# Reading an antibody interface on a GNAT family acetyltransferase

The surface this antibody covers on its target, a GNAT family acetyltransferase from Eubacteriales, spans several strands, neighbouring loops and a helical stretch near the C terminus. It mixes positively charged arginines with aromatic, aliphatic and polar side chains.

Target sequence: MEEAIFLPVLSHFENENFWTASGGRMRYRVDPVKGDEENPPSLTAQVWEGPWRLQDSTVEETKSFPMTEEGLEELRVWVMAWQQTINARPPRSLKETLQARDARRAELEEQSKEE

The binder is an antibody Fv, made of the variable domains of a heavy chain (HC) and a light chain (LC).

Starting design: VH: EVQLVESGGGLVQPGGSLRLSCAASGFDFSADDMNWVRQAPGKGLEWVGEIGTKEVGYTTHYAESVKGRFTISRDDSKNSLYLQMNSLKTEDTAVYYCARDDDGIGDPNGGPDNDNPWGQGTTVTVSS VL: DIVMTQTPLSLSVTPGQPASISCKSSQSLRDRYGTNYLNWVLQKPGQSPQRLIYEAKYRASGVPDRFSGSGSGTDFTLKISRVEAEDVGVYYCMQNLFYWTFGQGTKLEIK

Predicted complex (target, then binder):
């Protein structure tokens, strides 16, 4: 059984703070999206497989949820499902993960030059 | 309380060697990438290099100005970071700081705070 | 290498007045997911550096709300809405997208 995913209380995100953490090899980040007159506020969640932080990784799915207690619970369930999916995979070797990070960094270097 | 304490600085002649240490406490040292940063007298901050965690095989990277002369290592059982400096030059004269890279995965409080510590520094003087 | 250029290099401000510091990078600091890897660091006289702002706009814990960061890509700004005596020191921008690179620093003084 996978352990429960911790998420901060809703007011953390209402105060424009993000959250990032892991569950085994699964990593996730939640960003608040400020609403406006036409769009209610929301939460954007991103999931990827470690061991690297977001900037050195490929996000596997991005999903939006309402910034409400119900939306936060739906987000938690969604992250738990990804935790189960990612942790069921065979672990990657350190060599494979280093090669992927180095490829990502090379891609970022090329992208930042083109601006 | 999060603390980083550098030591090992001193006066050394050009071509000499020194080994700096950084003792960490108050956080999970083994979970953070670590960096060395230096500041020459009256100058700005200059990145020296980084070392990753055990999870990523303790990979290191260095600024071009020190590559081949400086080596970063860590001992997670002692909560310690090290900088071995060889073939020292007068332009290596600086205060050396260790710094944690706390943008990290697994921080229940979110991103870094303003006590994301830089140590107090240790002074290296390379002079004849 | 990514070059970070700060302007001005020196700033003298009457207490209670605003201050603004610009930082330009030679390459975009925005990744493909929209995160800007730009930090602001303060070194007060005789002290170690301390991080004020990360990811261009988030205040580190304990940093007063008179400090704000903005910008994206290659152009970033740190603003102090009302300068106080304790704000004197040298402000550095720093990128952490691809290793670390610091700007030259901006010395803030009270006049």
């Amino acid at each position: 059984m996978e352990e429960a995913i911790f998420l901060p209380v809703l007011s953390h995100f209402e105060n424009e703070n993000f959250w990032t953490a892991s569950g085994g090899r699964m990593r996730y980040r939640v960003d608040p999206v400020k609403g406006d007159e036409e769009n209610p506020p929301s939460l954007t969640a991103q999931v990827w497989e470690g061991p690297w932080r977001l900037q050195d990784s490929t996000v596997e799915e991005t999903k939006s949820f309402p910034m409400t207690e119900e939306g936060l619970e739906e987000l938690r369930v969604w992250v738990m499902a990804w935790q189960q999916t990612i942790n069921a995979r065979p672990p990657r070797s350190l060599k494979e993960t280093l090669q992927a990070r180095d490829a990502r960094r090379a891609e970022l270097e090329e992208q930042s030059k083109e601006e | 309380e999060v603390q980083l304490v550098e030591s090992g600085g001193g006066l050394v002649q050009p071509g000499g060697s020194l080994r700096l240490s950084c003792a960490a406490s108050g956080f999970d040292f083994s979970a953070d990438d670590m960096n060395w940063v230096r500041q020459a007298p009256g100058k700005g901050l200059e990145w020296v290099g980084e070392i990753g965690t055990k999870e990523v095989g303790y990979t290191t990277h260095y600024a071009e100005s020190v590559k081949g002369r400086f080596t970063i290592s860590r001992d997670d059982s002692k909560n310690s970071l090290y900088l071995q400096m060889n073939s020292l030059k007068t332009e290596d004269t600086a205060v050396y700081y260790c710094a944690r890279d706390d943008d990290g995965i697994g921080d229940p409080n979110g991103g870094p705070d303003n006590d994301n510590p830089w140590g107090q520094g240790t002074t290296v003087t390379v002079s004849s | 290498d990514i070059v970070m250029t700060q302007t001005p290099l020196s700033l003298s401000v009457t207490p209670g007045q605003p201050a603004s510091i610009s930082c330009k990078s030679s390459q975009s600091l925005r990744d493909r997911y929209g995160t800007n890897y730009l930090n602001w660091v303060l070194q007060k006289p005789g002290q170690s550096p301390q991080r004020l702002i990360y990811e261009a706009k988030y205040r580190a814990s304990g940093v007063p709300d008179r400090f704000s960061g903005s910008g994206s890509g290659t152009d970033f700004t740190l603003k102090i809405s009302r300068v106080e005596a304790e704000d004197v020191g040298v402000y550095y921008c720093m990128q952490n997208l691809f290793y670390w690179t610091f700007g030259q620093g901006t010395k803030l003084e009270i006049k």

Numbering runs sequentially along each chain and follows no antibody convention. Binder residues carry the prefix HC or LC, and residues without one belong to the target. However plausible they look, the structures and binding effects below are all computed, and none is measured.

In the starting model, the heavy chain forms salt bridges with R27 and R53 and rests against P51, W52 and L98. The light chain meets F18, R29, the loop from L54 to V59 and the helix around S112. Each design is built on the best one so far, called the baseline, and compared with it.

## Design 1: HC V56F and HC I105F

Here we examine HC V56F with HC I105F. Predicted binding is greatly diminished, and the baseline stands.

HC V56, in CDR-H2, sits against P51 and W52, while HC I105, in CDR-H3, lies against R27, W48 and R53. Both mutations replace a branched aliphatic side chain with a larger, rigid ring. The variant cannot be placed reliably on the target, so its contacts are unknown. Crowding is a reasonable guess, but this pair alone cannot tell us where.

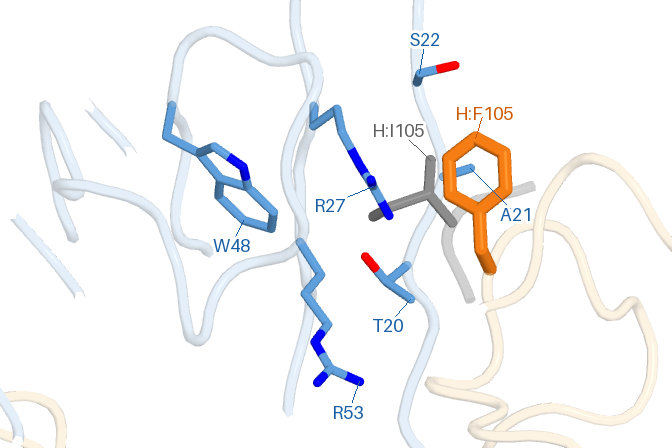
HC I105F near target T20, A21, S22, R27, W48 and R53, with the old side chain in gray, the new one in orange and target residues in blue. Each close-up shows one of several predicted models, with close polar atoms joined by dashes; the description keeps to bonds found in a majority of the models.

## Design 2: HC E55F and LC Y33N

Within the binding region, HC E55F and LC Y33N together strongly disfavor predicted binding. Neither is kept.

HC E55, in CDR-H2, forms a salt bridge with R27 and touches P51. LC Y33, in CDR-L1, leans on L54 and V59 and hydrogen bonds to the V59 backbone. No dependable structure emerges for the variant, but phenylalanine cannot make a salt bridge, and asparagine offers much less packing surface than tyrosine. Either loss could matter.

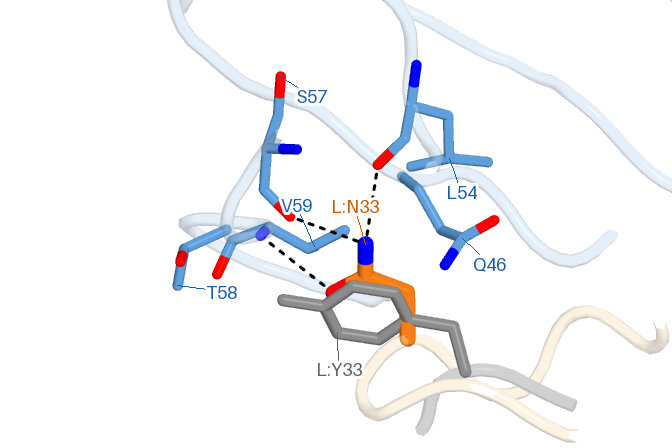
LC Y33N with target Q46, L54, S57, T58 and V59.

## Design 3: HC D33Q and LC Q27N

The expected effect of HC D33Q with LC Q27N is that binding gets neither stronger nor weaker. The baseline is unchanged.

HC D33, in CDR-H1, pairs its charge with R53, whereas the neutral glutamine only grazes that arginine. In CDR-L1, shortening LC Q27 to asparagine preserves the hydrogen bond and packing with S112 but gives up K113. A salt bridge can thus vanish at no net predicted cost, perhaps because HC D101 and HC D103 also serve R53.

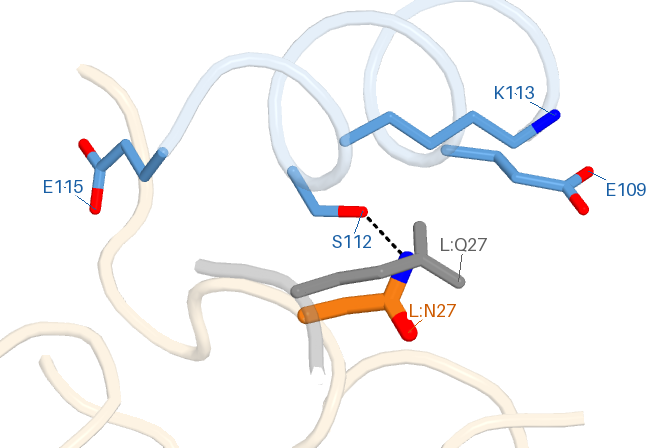
LC Q27N beside target E109, S112, K113 and E115.

## Design 4: HC V56Y and LC E55M

For the variant carrying HC V56Y and LC E55M, the predicted verdict is a severely impaired binder. It is set aside.

Tyrosine puts a large ring where valine meets P51 and W52. In CDR-L2, LC E55 contacts F18 and forms a salt bridge with R29; methionine might preserve the packing but has no charge to offer. The variant's binding geometry is uncertain, so we cannot separate added bulk from lost charge.

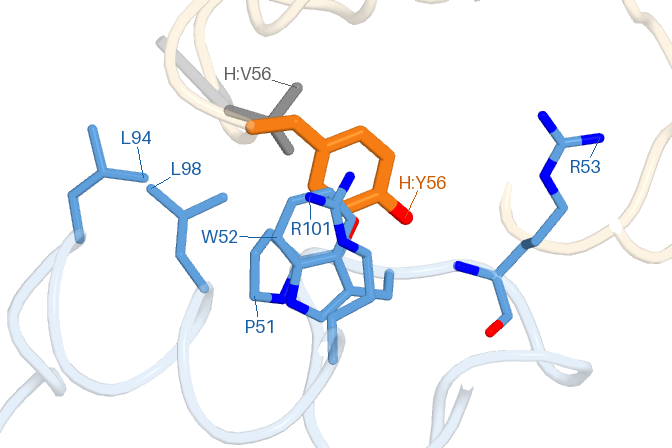
HC V56Y, laid onto the baseline's pose, with target P51, W52, R53, L94, L98 and R101.

## Design 5: HC E55F and HC P108G

Summed up briefly, the prediction for HC E55F with HC P108G is far worse. We keep the baseline.

The acid facing R27 is again removed. HC P108, in CDR-H3, only brushes F6 and W19, but proline restrains a backbone that glycine leaves flexible. With no trustworthy model of this complex, both the missing salt bridge and a looser loop remain possible causes.

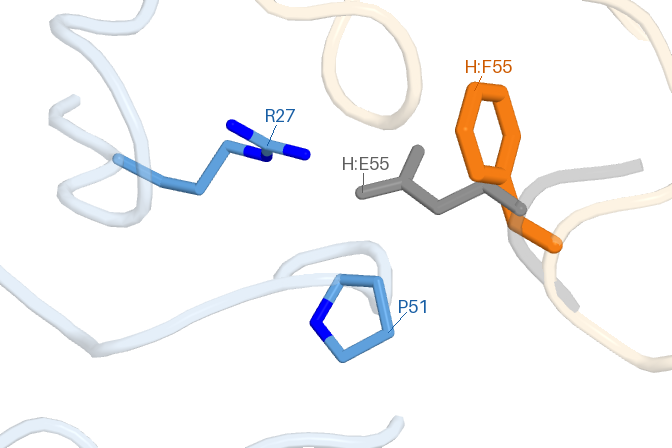
HC E55F with target R27 and P51.

## Design 6: HC V56L and HC D107N

Here we consider HC V56L with HC D107N. Computed binding is sharply diminished, and the pair is dropped.

HC D107, in CDR-H3, has only a glancing contact with W19, while HC V56 is seated against P51 and W52. Leucine is hydrophobic like valine, but it is longer and branches farther from the backbone, so it may fit that spot poorly. The variant has no reliable placement against which to check this idea.

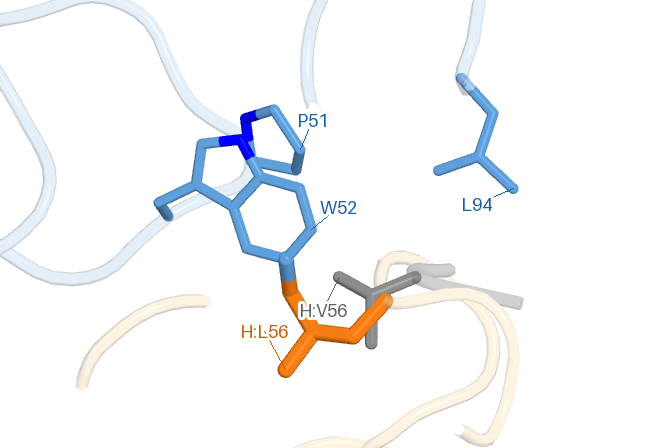
HC V56L near target P51, W52 and L94.

## Design 7: HC E55T

HC E55T, alone within the binding region, disfavors predicted binding and is not carried forward.

This single mutation shows that the position matters in its own right. The new contacts are uncertain, but threonine is short and neutral, so it presumably cannot replace glutamate's salt bridge with R27 and may also lose P51.

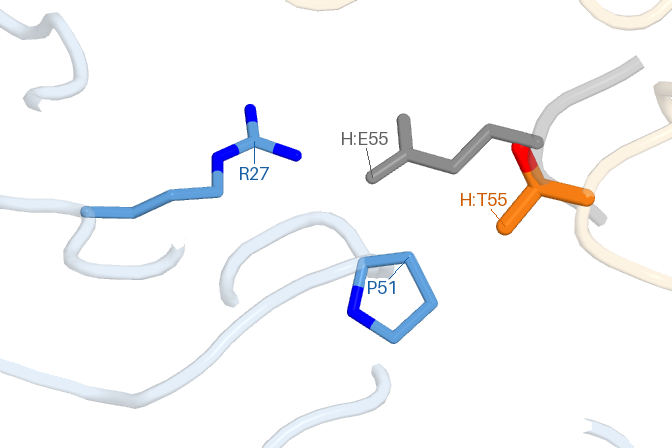
HC E55T with target R27 and P51.

## Design 8: HC E55F and LC Y54K

The expected effect of HC E55F with LC Y54K is that binding gets much weaker. The baseline stays.

LC Y54 is a framework residue lying against F18. Lysine removes its ring and brings positive charge toward an arginine-rich surface, while HC E55F removes the partner of R27. The modelling settles on no clear arrangement. All the HC E55F pairings fare badly, which casts suspicion on that shared mutation without isolating its cost.

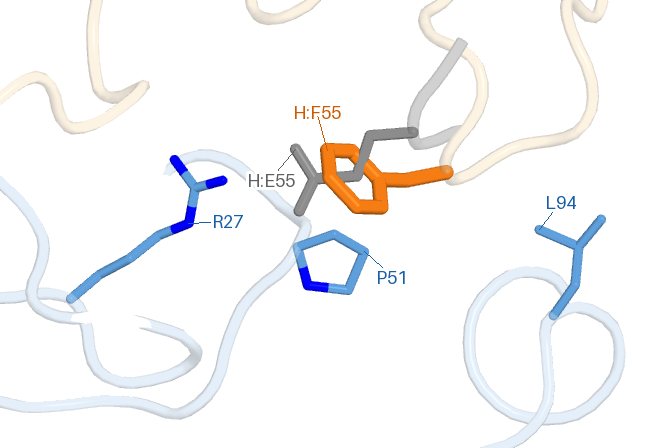
HC E55F near target R27, P51 and L94.

## Design 9: HC D107N and LC Q27Y

For HC D107N with LC Q27Y, the predicted verdict is an improved binder. This design becomes the baseline.

HC N107 trades a faint contact with W19 for equally faint ones with A21 and S22. LC Y27 moves its hydrogen bond from S112 to Q111, leaves K113, and spreads against Q111, S112 and E115. Nearby, LC S28 loses its hold on S112 and E115, while LC R32 and LC Y33 gain hydrogen bonds to the S57 backbone and LC Y99 meets R105.

Either mutation could supply the gain. Since HC D107N is tolerated here, HC V56L becomes the likelier cause of the loss in design 6.

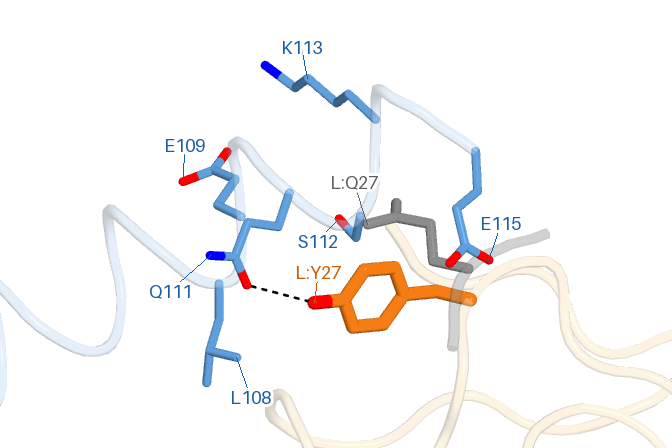
LC Q27Y with target L108, E109, Q111, S112, K113 and E115.

## Design 10: HC T59M and LC Y27Q

In a word, the prediction for HC T59M with LC Y27Q is better. Both enter the baseline, which retains HC D107N.

In CDR-H2, HC T59 touches L98, whereas methionine reaches both L98 and W52. Its long, flexible, nonpolar side chain seems well suited to this hydrophobic patch.

LC Y27Q restores the original glutamine, exchanging the tyrosine's contacts for a hydrogen bond to S112 and packing with K113. LC S28 returns to S112 and E115, while LC R32 loses its bond to S57 and LC Y99 its packing with R105. Methionine is an attractive explanation for the gain, although it is not tested alone.

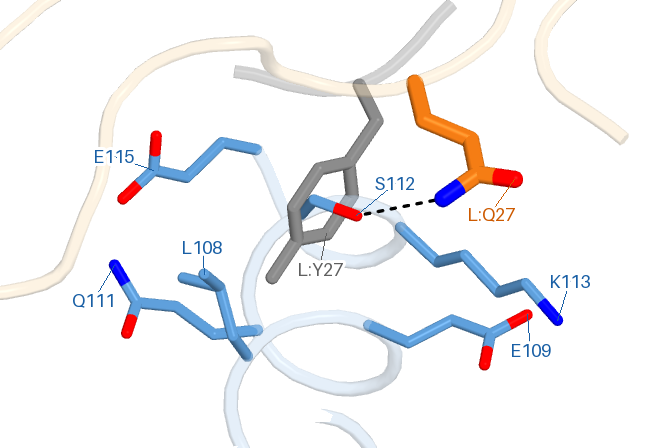
LC Y27Q with target L108, E109, Q111, S112, K113 and E115.

## Design 11: HC I105F and HC G111V

Here we examine HC I105F with HC G111V, both in CDR-H3. Predicted binding is essentially unaffected, so neither is adopted.

In this baseline HC I105 lies against T20; phenylalanine instead meets R27 and R53. HC G111 has no consistent contact, while valine reaches W19. Added packing does not guarantee a better design. The tolerance of HC I105F also points toward HC V56F as the trouble in design 1, though the backgrounds differ.

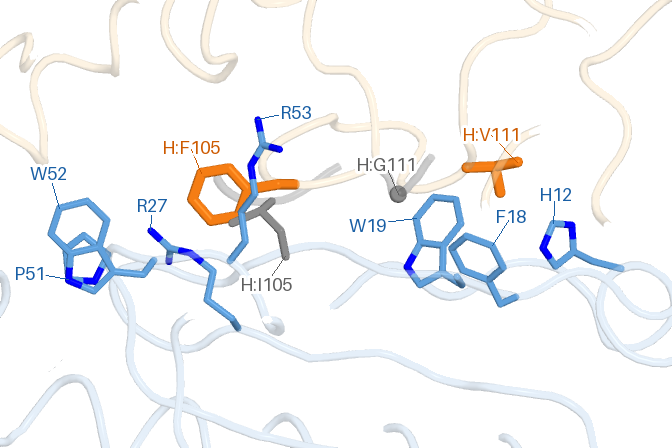
HC I105F and HC G111V with target H12, F18, W19, R27, P51, W52 and R53.

## Design 12: LC Q27G

Within the binding region, LC Q27G has a neutral influence on predicted binding. The baseline keeps glutamine.

Glycine gives up the hydrogen bond to S112 and the contact with K113, and only skims S112. LC D31 also loses L108, LC N96 its backbone bond to Q55, and LC F98 its packing with R105. A new backbone hydrogen bond from LC S28 to S112 may compensate in part, but the contacts do not fully explain so little change.

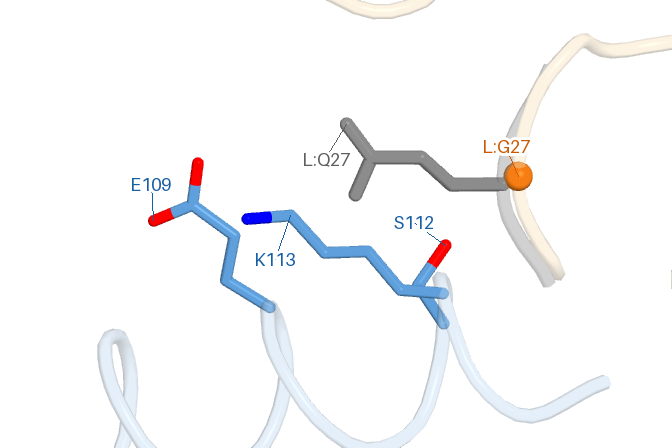
LC Q27G beside target E109, S112 and K113.

## Design 13: LC S28D

The expected effect of LC S28D is that binding stays about as strong as before. Serine is retained.

LC S28, in CDR-L1, touches S112 and E115, hydrogen bonding backbone to backbone with the former and also bonding to the latter. Aspartate keeps only the packing with S112, possibly because its charge is unwelcome beside E115, and LC D31 loses L108. These contacts appear to contribute little overall.

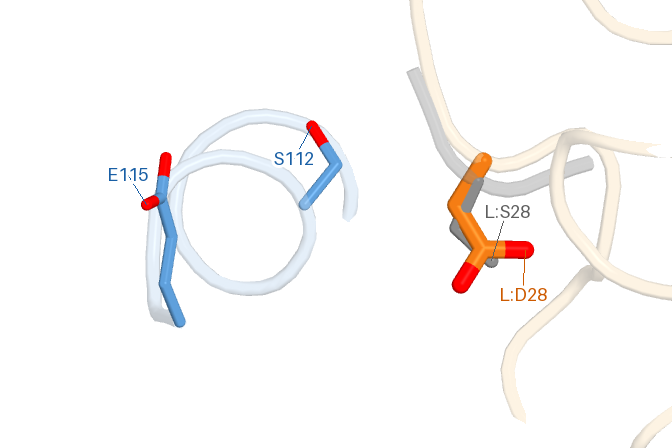
LC S28D with target S112 and E115.

## Design 14: HC D101L

For HC D101L, the predicted verdict is an improved binder, and it becomes the baseline.

HC D101, in CDR-H3, rests against R53 and forms a salt bridge with it, yet leucine makes no persistent target contact. The contacts therefore do not explain the gain. One possibility is that HC D33 and HC D103 already satisfy R53, so another acid costs more in desolvation and repulsion than it returns.

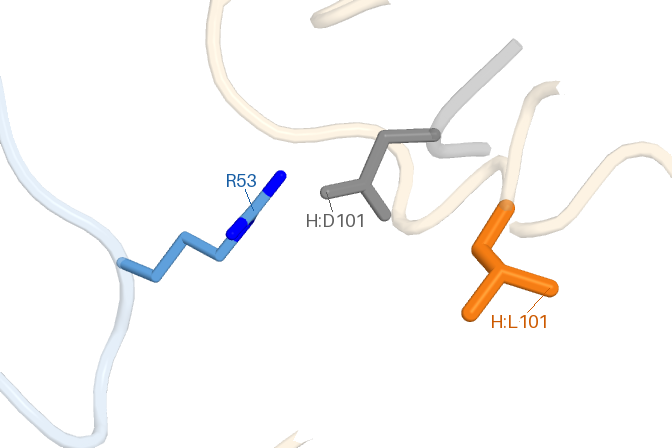
HC D101L with target R53.

## HC T59M, HC D101L and HC D107N together

Design 14 is the best overall and is predicted to bind far better than the start, with a confidently modelled interface. It carries HC T59M, HC D101L and HC D107N, and its light chain matches the starting one.

Final design: VH: EVQLVESGGGLVQPGGSLRLSCAASGFDFSADDMNWVRQAPGKGLEWVGEIGTKEVGYMTHYAESVKGRFTISRDDSKNSLYLQMNSLKTEDTAVYYCARLDDGIGNPNGGPDNDNPWGQGTTVTVSS VL: DIVMTQTPLSLSVTPGQPASISCKSSQSLRDRYGTNYLNWVLQKPGQSPQRLIYEAKYRASGVPDRFSGSGSGTDFTLKISRVEAEDVGVYYCMQNLFYWTFGQGTKLEIK

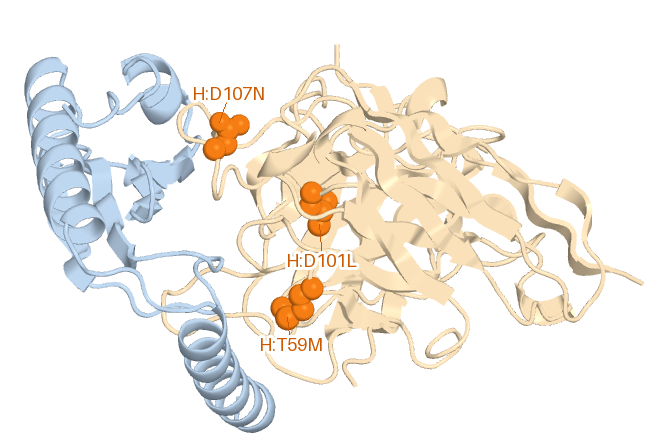
The whole final complex, with the target in pale blue, the binder in pale orange and side chains that differ from the start as orange spheres.

## What this target wants from a binder

In CDR-H2, the predictions favor an acid facing R27, as HC E55 provides, and a compact hydrophobic side chain against P51 and W52, as HC V56 provides. Removing that acid or enlarging that valine is best avoided, although the valine evidence comes only from paired mutations. A longer nonpolar side chain, HC M59, appears to suit W52 and L98.

Around R53, the favored design keeps the salt bridges of HC D33 and HC D103 but has leucine at HC 101, so it seems unhelpful to crowd this arginine with acids. It also has neutral asparagine at HC 107, whose separate contribution is unknown.

On the light chain, the favored interface keeps the aromatic LC Y33 against L54 and V59, LC Y54 and LC Y58 against F18, and the acidic LC E55 opposite R29. Preserving these is prudent, though none is tested alone. LC 27 and LC 28 look more permissive, as both can give up hydrogen bonds with little change in predicted binding.